The target is a bacterial DUF1653 domain-containing protein, possibly a single domain of it: MIGGTYRHFKGNLYKVLAVAKHSETEARMVVYQKLYGEQDVWVRPYDMFLDMKETPEGFVKRFQLIQEI

The starting binder is a 120-residue nanobody: QWQLVESGGGLVQAGGSLRLSCTASGFTFSKLILAWYRQTAGNEREWVAFITDRGYIVYAKSVKGRFTISRDNAKNTVYLQMNSLKPEDTAVYYCATRDVDAPDDADMHWGQGTPVTVSS

Backbone model:
Amino acid sequence: MIGGTYRHFKGNLYKVLAVAKHSETEARMVVYQKLYGEQDVWVRPYDMFLDMKETPEGFVKRFQLIQEI
Amino acid sequence: QWQLVESGGGLVQAGGSLRLSCTASGFTFSKLILAWYRQTAGNEREWVAFITDRGYIVYAKSVKGRFTISRDNAKNTVYLQMNSLKPEDTAVYYCATRDVDAPDDADMHWGQGTPVTVSS
Repeated sequence: MIGGTYRHFKGNLYKVLAVAKHSETEARMVVYQKLYGEQDVWVRPYDMFLDMKETPEGFVKRFQLIQEI
Repeated sequence: QWQLVESGGGLVQAGGSLRLSCTASGFTFSKLILAWYRQTAGNEREWVAFITDRGYIVYAKSVKGRFTISRDNAKNTVYLQMNSLKPEDTAVYYCATRDVDAPDDADMHWGQGTPVTVSS
């Protein structure tokens, strides 16, 4: 996961920089960076980063690991 | 209106090379994420290579080391250099793109495809 490159099911590319813990809730948070445009850094709850998305073609991973370190 | 036009497909012997080209019009090319996908009969399209507007490149494991994606923003063209071709590389190859400013749920734009056949 950490250092991996992920493809969003719509074709966007991201790199996971870290998995952090929220200091108040202790929830695991995935820290990831866009590999396009402004290359800004985003945060998403761990379980939401790994969730499935329903599409007309069926269920797909929202973020698919496409390249490991 | 936009267009994506693939070319360079054909018949080649195993171990050979081909270069695919995809010319884009009706886009701001420098703001595109560009990709190559391929599809065999009875299967879903599978990704092959991506190149972002920032120059990040990724390859599918099955082609890494043999295929090279590149872009020429002056010619509005993305390339796929395919070396050491194998019969399992036989597929219709599609150029795909999306604008870096498009909503995250926007669909990619697709070309019509260029057939590649690798004979043994």

The site spans the target's strand residues Arg7, Gly11, Asn12, Leu13 and Ile66, the loop residue Lys10, and a loop running from Leu35 to Gln39. Numbering is sequential along each chain rather than by an antibody scheme. All structures here are computed, and the effects on binding are estimates that no experiment has tested.

Problem. The starting design is the current lead, and its CDR2 residue Phe50 rests against target Arg7, Gly11 and Leu13. Up, down or flat: where does p.Phe50Asn take predicted binding?

Solution. Up, and the mutant becomes the current lead. Asn50 gives up the packing but hydrogen-bonds to the target's Gly11 backbone, while binder Tyr37 gains a hydrogen bond to target Arg7. These polar contacts seem to be worth more than the ring.

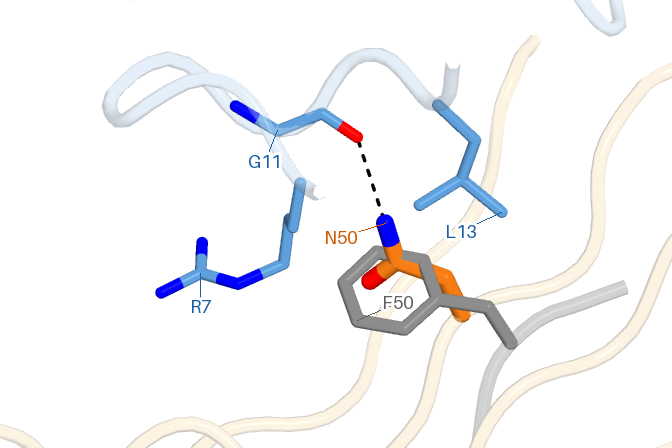
The change p.Phe50Asn, with the old side chain gray, the new one orange, and target Arg7, Gly11 and Leu13 blue. The close-ups each come from a single predicted structure, whose polar contacts are dashed; some don't hold up in repeat predictions, and the text doesn't count them.

Problem. In CDR3, Arg98 packs against target Lys10 and Asn12, hydrogen-bonding to Asn12 and the Lys10 backbone. What consequence does p.Arg98Lys have for binding?

Solution. Predicted binding becomes stronger, and the change is carried forward. Lys98 keeps the hydrogen bonds and the Asn12 packing but no longer packs against target Lys10. Its smaller charged group may sit more comfortably beside that positive residue.

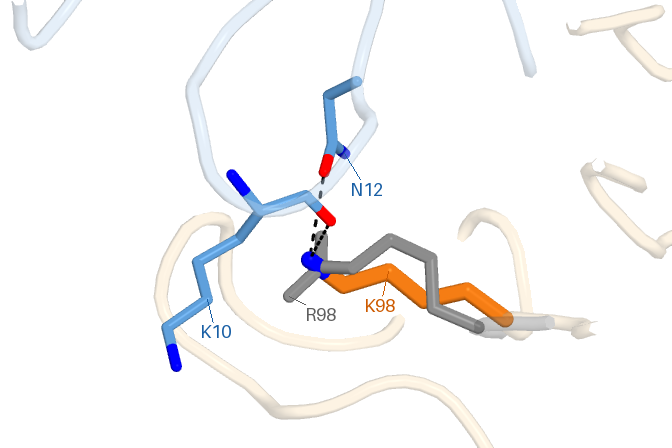
The change p.Arg98Lys beside target Lys10 and Asn12.

Problem. Arg54 in CDR2 lies against target Tyr36 and Gln39. Does p.Arg54Glu favour binding or disfavour it?

Solution. It is predicted to disfavour it, so the current lead stays. Glu54 touches the same residues, so the contacts offer no explanation, although the shorter reach or reversed charge could matter.

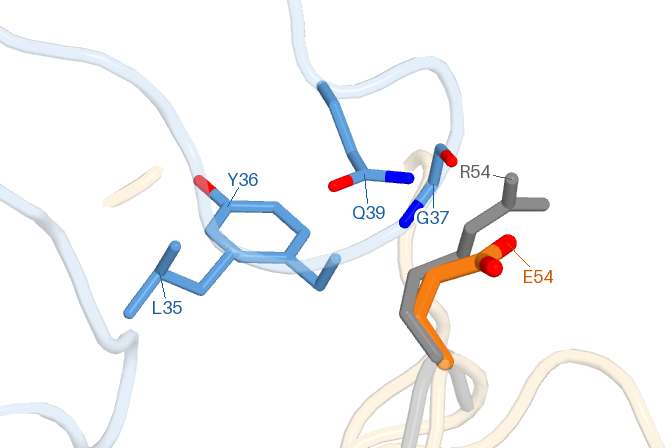
The change p.Arg54Glu beside target Leu35, Tyr36, Gly37 and Gln39.

Problem. Val100 in CDR3 sits against target Tyr36 and Gly37. Would you expect p.Val100Ile to destabilise the complex?

Solution. Yes, the modelled complex is likely destabilised, and valine stays. Ile100 reaches the same partners, which suggests that its extra carbon adds bulk where valine already fits.

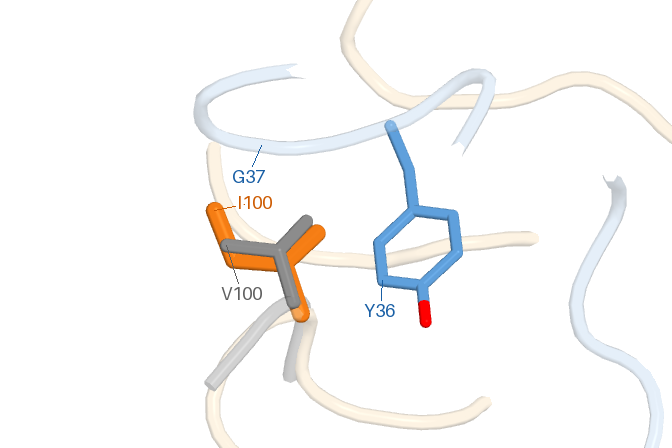
The change p.Val100Ile beside target Tyr36 and Gly37.

Problem. Asn50 in CDR2 hydrogen-bonds to the target's Gly11 backbone. Does the p.Asn50Tyr mutant gain or lose affinity relative to the current lead?

Solution. Neither; predicted affinity is about the same, and the change is not kept. Tyr50 preserves the hydrogen bond and packs against target Arg7, Gly11 and Leu13. Binder Val58 and Met108 pick up target Gln67 and Gly11, respectively, while binder Thr52 leaves target Leu13 and binder Glu44 parts from the like-charged target Glu57. Gains and losses may cancel.

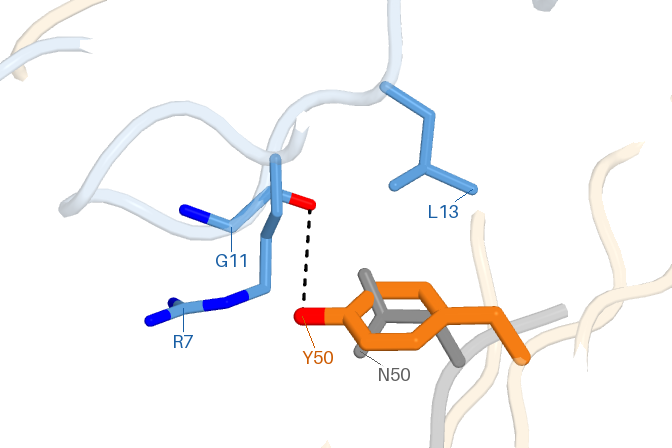
The change p.Asn50Tyr beside target Arg7, Gly11 and Leu13.

Problem. Asp53 in CDR2 leans on target Tyr36 and hydrogen-bonds to the Gly37 backbone. Is predicted binding up, down or flat with p.Asp53Gln?

Solution. Far down, and the current lead stands. The mutant cannot be placed reliably on the target, so there are no new contacts to read. Perhaps this loop needs aspartate's short reach, its charge, or both.

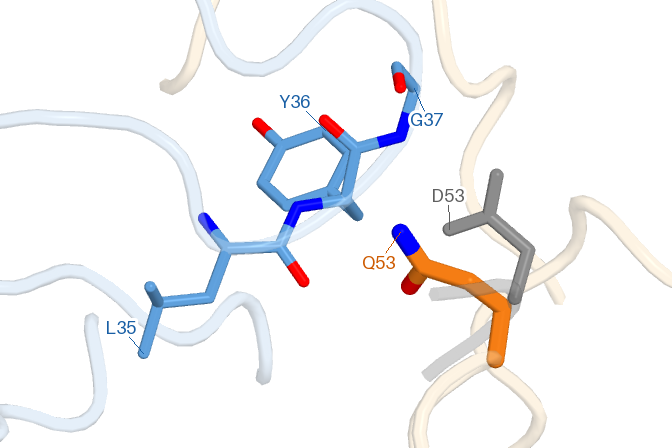
The change p.Asp53Gln beside target Leu35, Tyr36 and Gly37.

Problem. Return to CDR2's Arg54, against target Tyr36 and Gln39. What does p.Arg54Ser do to binding?

Solution. Computed binding becomes weaker, and arginine stays. Ser54 only grazes target Leu35 and Gln39. Among other shifts, binder Tyr37 loses its hydrogen bond to target Arg7, while binder Met108 reaches target Gly11. Taken with the glutamate mutant, this suggests that arginine's length or positive charge is useful.

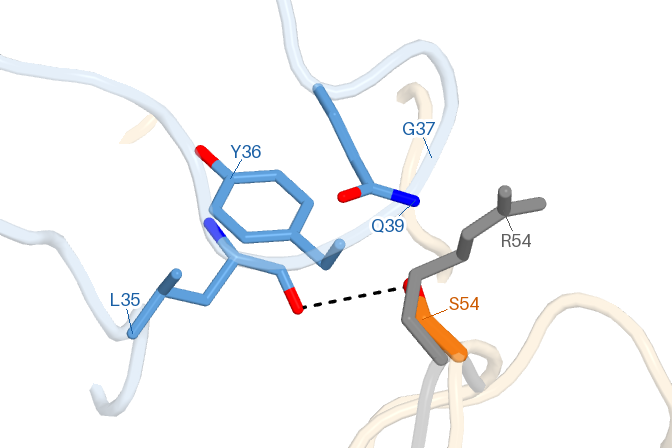
The change p.Arg54Ser beside target Leu35, Tyr36, Gly37 and Gln39.

Problem. Ile33 in CDR1 packs against target Tyr36. Does p.Ile33Tyr favour binding or disfavour it?

Solution. It strongly disfavours predicted binding and is set aside. Tyr33 leaves Tyr36 for target Gly11 and Asn12, hydrogen-bonding to the latter's backbone. Binder Lys98 loses its Asn12 packing, and binder Asp104 gains a salt bridge to target Lys34. The larger ring probably disturbs a fit that the new polar contacts cannot replace.

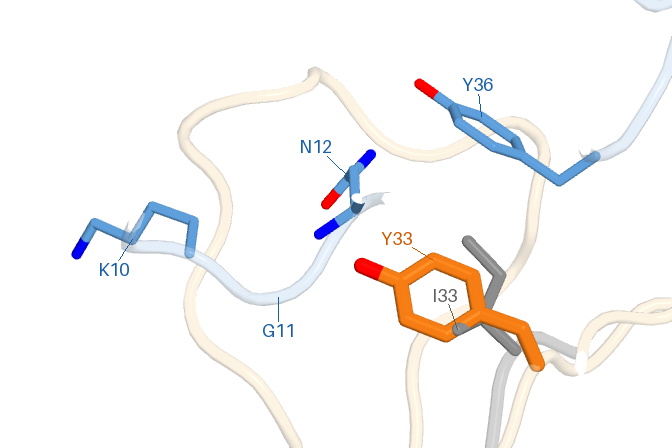
The change p.Ile33Tyr beside target Lys10, Gly11, Asn12 and Tyr36.

Problem. CDR3's Val100 touches target Tyr36 and Gly37. Would you expect p.Val100Tyr to destabilise the complex?

Solution. Yes, severely in the prediction, so valine remains. No trustworthy bound arrangement emerges. Since isoleucine is worse and tyrosine far worse, space against this target loop appears limited.

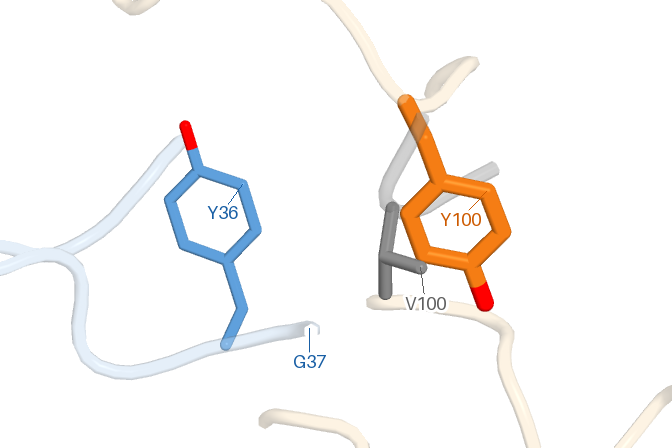
The change p.Val100Tyr beside target Tyr36 and Gly37.

Problem. Asp107 in CDR3 forms a salt bridge with target Lys10. Does the p.Asp107Ala mutant gain or lose affinity?

Solution. Neither; modelled affinity is roughly conserved, and the current lead is retained. Ala107 hardly reaches Lys10, binder Met108 now packs against that lysine, and binder Asp104 loses a hydrogen bond to target Tyr36. Either the bridge contributes little or the new packing compensates.

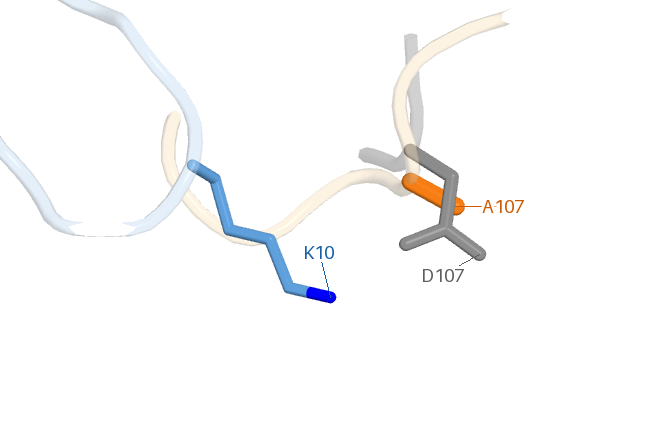
The change p.Asp107Ala beside target Lys10.

Problem. Lys98 in CDR3 hydrogen-bonds to the target's Lys10 backbone and to Asn12, against which it also packs. Up, down or flat for p.Lys98Tyr?

Solution. Predicted binding goes sharply down, and lysine stays. The model finds no dependable way to seat this mutant. A rigid ring presumably cannot reproduce the hydrogen bonds that flexible lysine and arginine make.

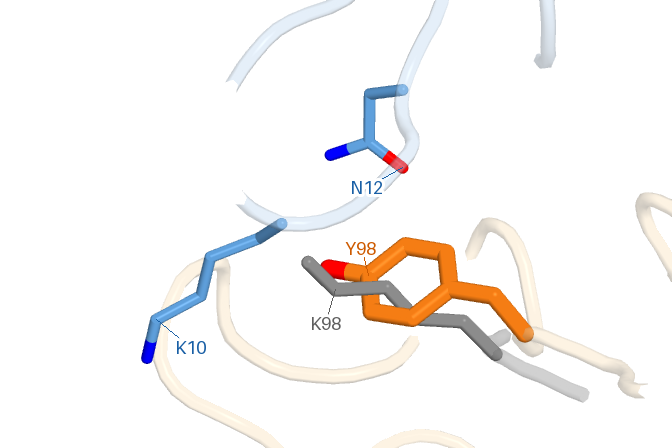
The change p.Lys98Tyr beside target Lys10 and Asn12.

Problem. Consider CDR2's Asn50 again, hydrogen-bonded to the target's Gly11 backbone. What consequence does p.Asn50Ile have?

Solution. Binding is predicted to strengthen, and this mutant becomes the current lead. Ile50 trades the hydrogen bond for packing against target Arg7 and Leu13. A compact hydrophobic group may fit here better than a ring, with tyrosine's hydrogen bond offsetting its bulk in a way unavailable to phenylalanine.

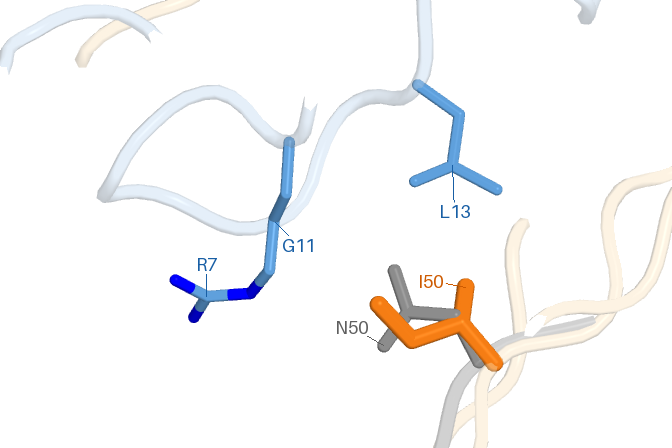
The change p.Asn50Ile beside target Arg7, Gly11 and Leu13.

Problem. Asp104 in CDR3 meets target His8 through packing and a backbone hydrogen bond, and also hydrogen-bonds to target Tyr14 and Tyr36. Does p.Asp104Gln favour binding or disfavour it?

Solution. Neither, the prediction suggests, and aspartate stays. Gln104 packs against His8 and hydrogen-bonds to His8 and Tyr14, but loses the Tyr36 bond. A neutral polar group seems adequate here.

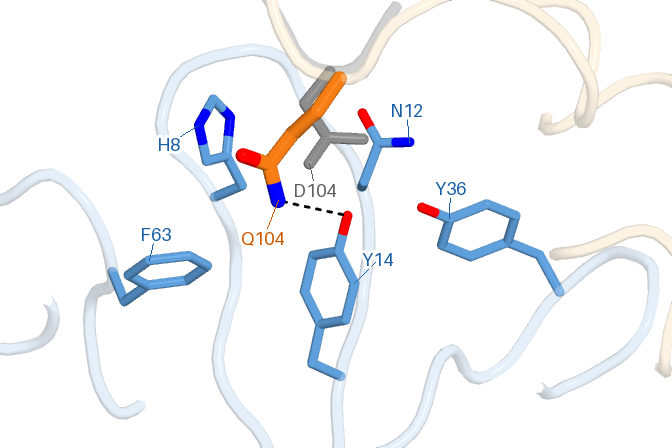
The change p.Asp104Gln beside target His8, Asn12, Tyr14, Tyr36 and Phe63.

Problem. CDR2's Asp53 touches target Tyr36 and hydrogen-bonds to the Gly37 backbone. Would you expect p.Asp53Glu to destabilise the complex?

Solution. Yes, the computed complex is likely less stable, and the change is dropped. Glu53 keeps those contacts, and binder Met108 gains target Lys10 and Gly11. However, binder Thr52 loses its packing with target Leu35, and binder Ile33 loses target Asn12. With charge preserved, the likely problem is added length, which glutamine shares.

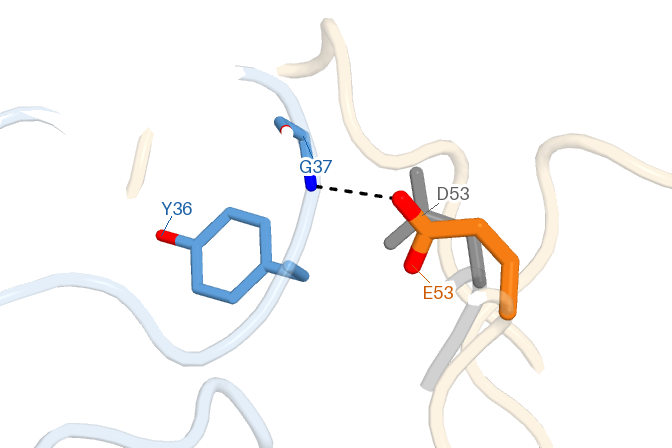
The change p.Asp53Glu beside target Tyr36 and Gly37.

Problem. Asp105 in CDR3 just brushes target His8 and Lys10. Does the p.Asp105Gln mutant gain or lose affinity?

Solution. It loses a great deal of predicted affinity, so the current lead stands. No reliable complex is obtained, and such light contacts do not explain the loss. Aspartate might support the shape of CDR3 or complement the nearby positive charge.

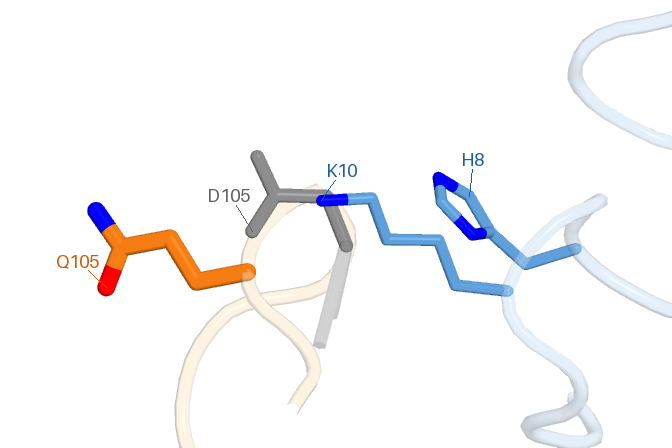
The change p.Asp105Gln beside target His8 and Lys10.

Problem. Ala106 in CDR3 makes only glancing contact with target Lys10. Is predicted binding up, down or flat with p.Ala106Asp?

Solution. Flat, and alanine stays. Asp106 likewise scarcely meets Lys10, so its charge is probably too peripheral to matter.

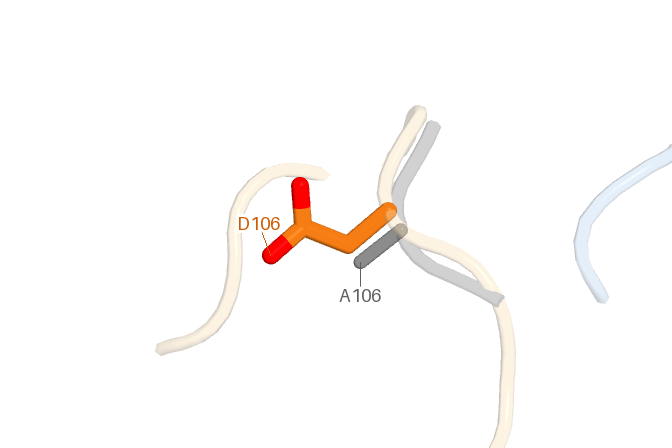
The change p.Ala106Asp, with no target residue close enough to be drawn.

The best design of the series carries p.Phe50Ile and p.Arg98Lys and is predicted to bind far better than the start, with a confidently modelled interface: QWQLVESGGGLVQAGGSLRLSCTASGFTFSKLILAWYRQTAGNEREWVAIITDRGYIVYAKSVKGRFTISRDNAKNTVYLQMNSLKPEDTAVYYCATKDVDAPDDADMHWGQGTPVTVSS

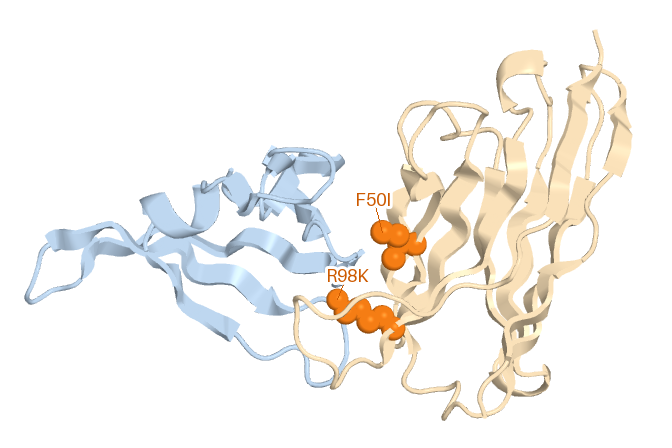
The whole final complex, with the target pale blue, the binder pale orange, and binder Ile50 and Lys98 as orange spheres.

What, then, does this target want? Along its strands, the predictions favour a compact hydrophobic isoleucine at binder position 50, against target Arg7 and Leu13, and a lysine at binder position 98 to hydrogen-bond with target Asn12 and the Lys10 backbone. Around the target's Tyr36 loop, they favour the binder's aliphatic Ile33, short acidic Asp53, long basic Arg54 and small Val100. Binder Tyr37, Trp47, Thr52, Tyr56 and Val58 also line the interface, though no mutant tests them.

The predictions also favour keeping binder Asp105 despite its light contact, while the changes tried at binder positions 104, 106 and 107 make little difference. They argue against tyrosine at binder positions 33, 98 and 100, against even slightly larger side chains at 53 and 100, and against glutamate or serine at 54.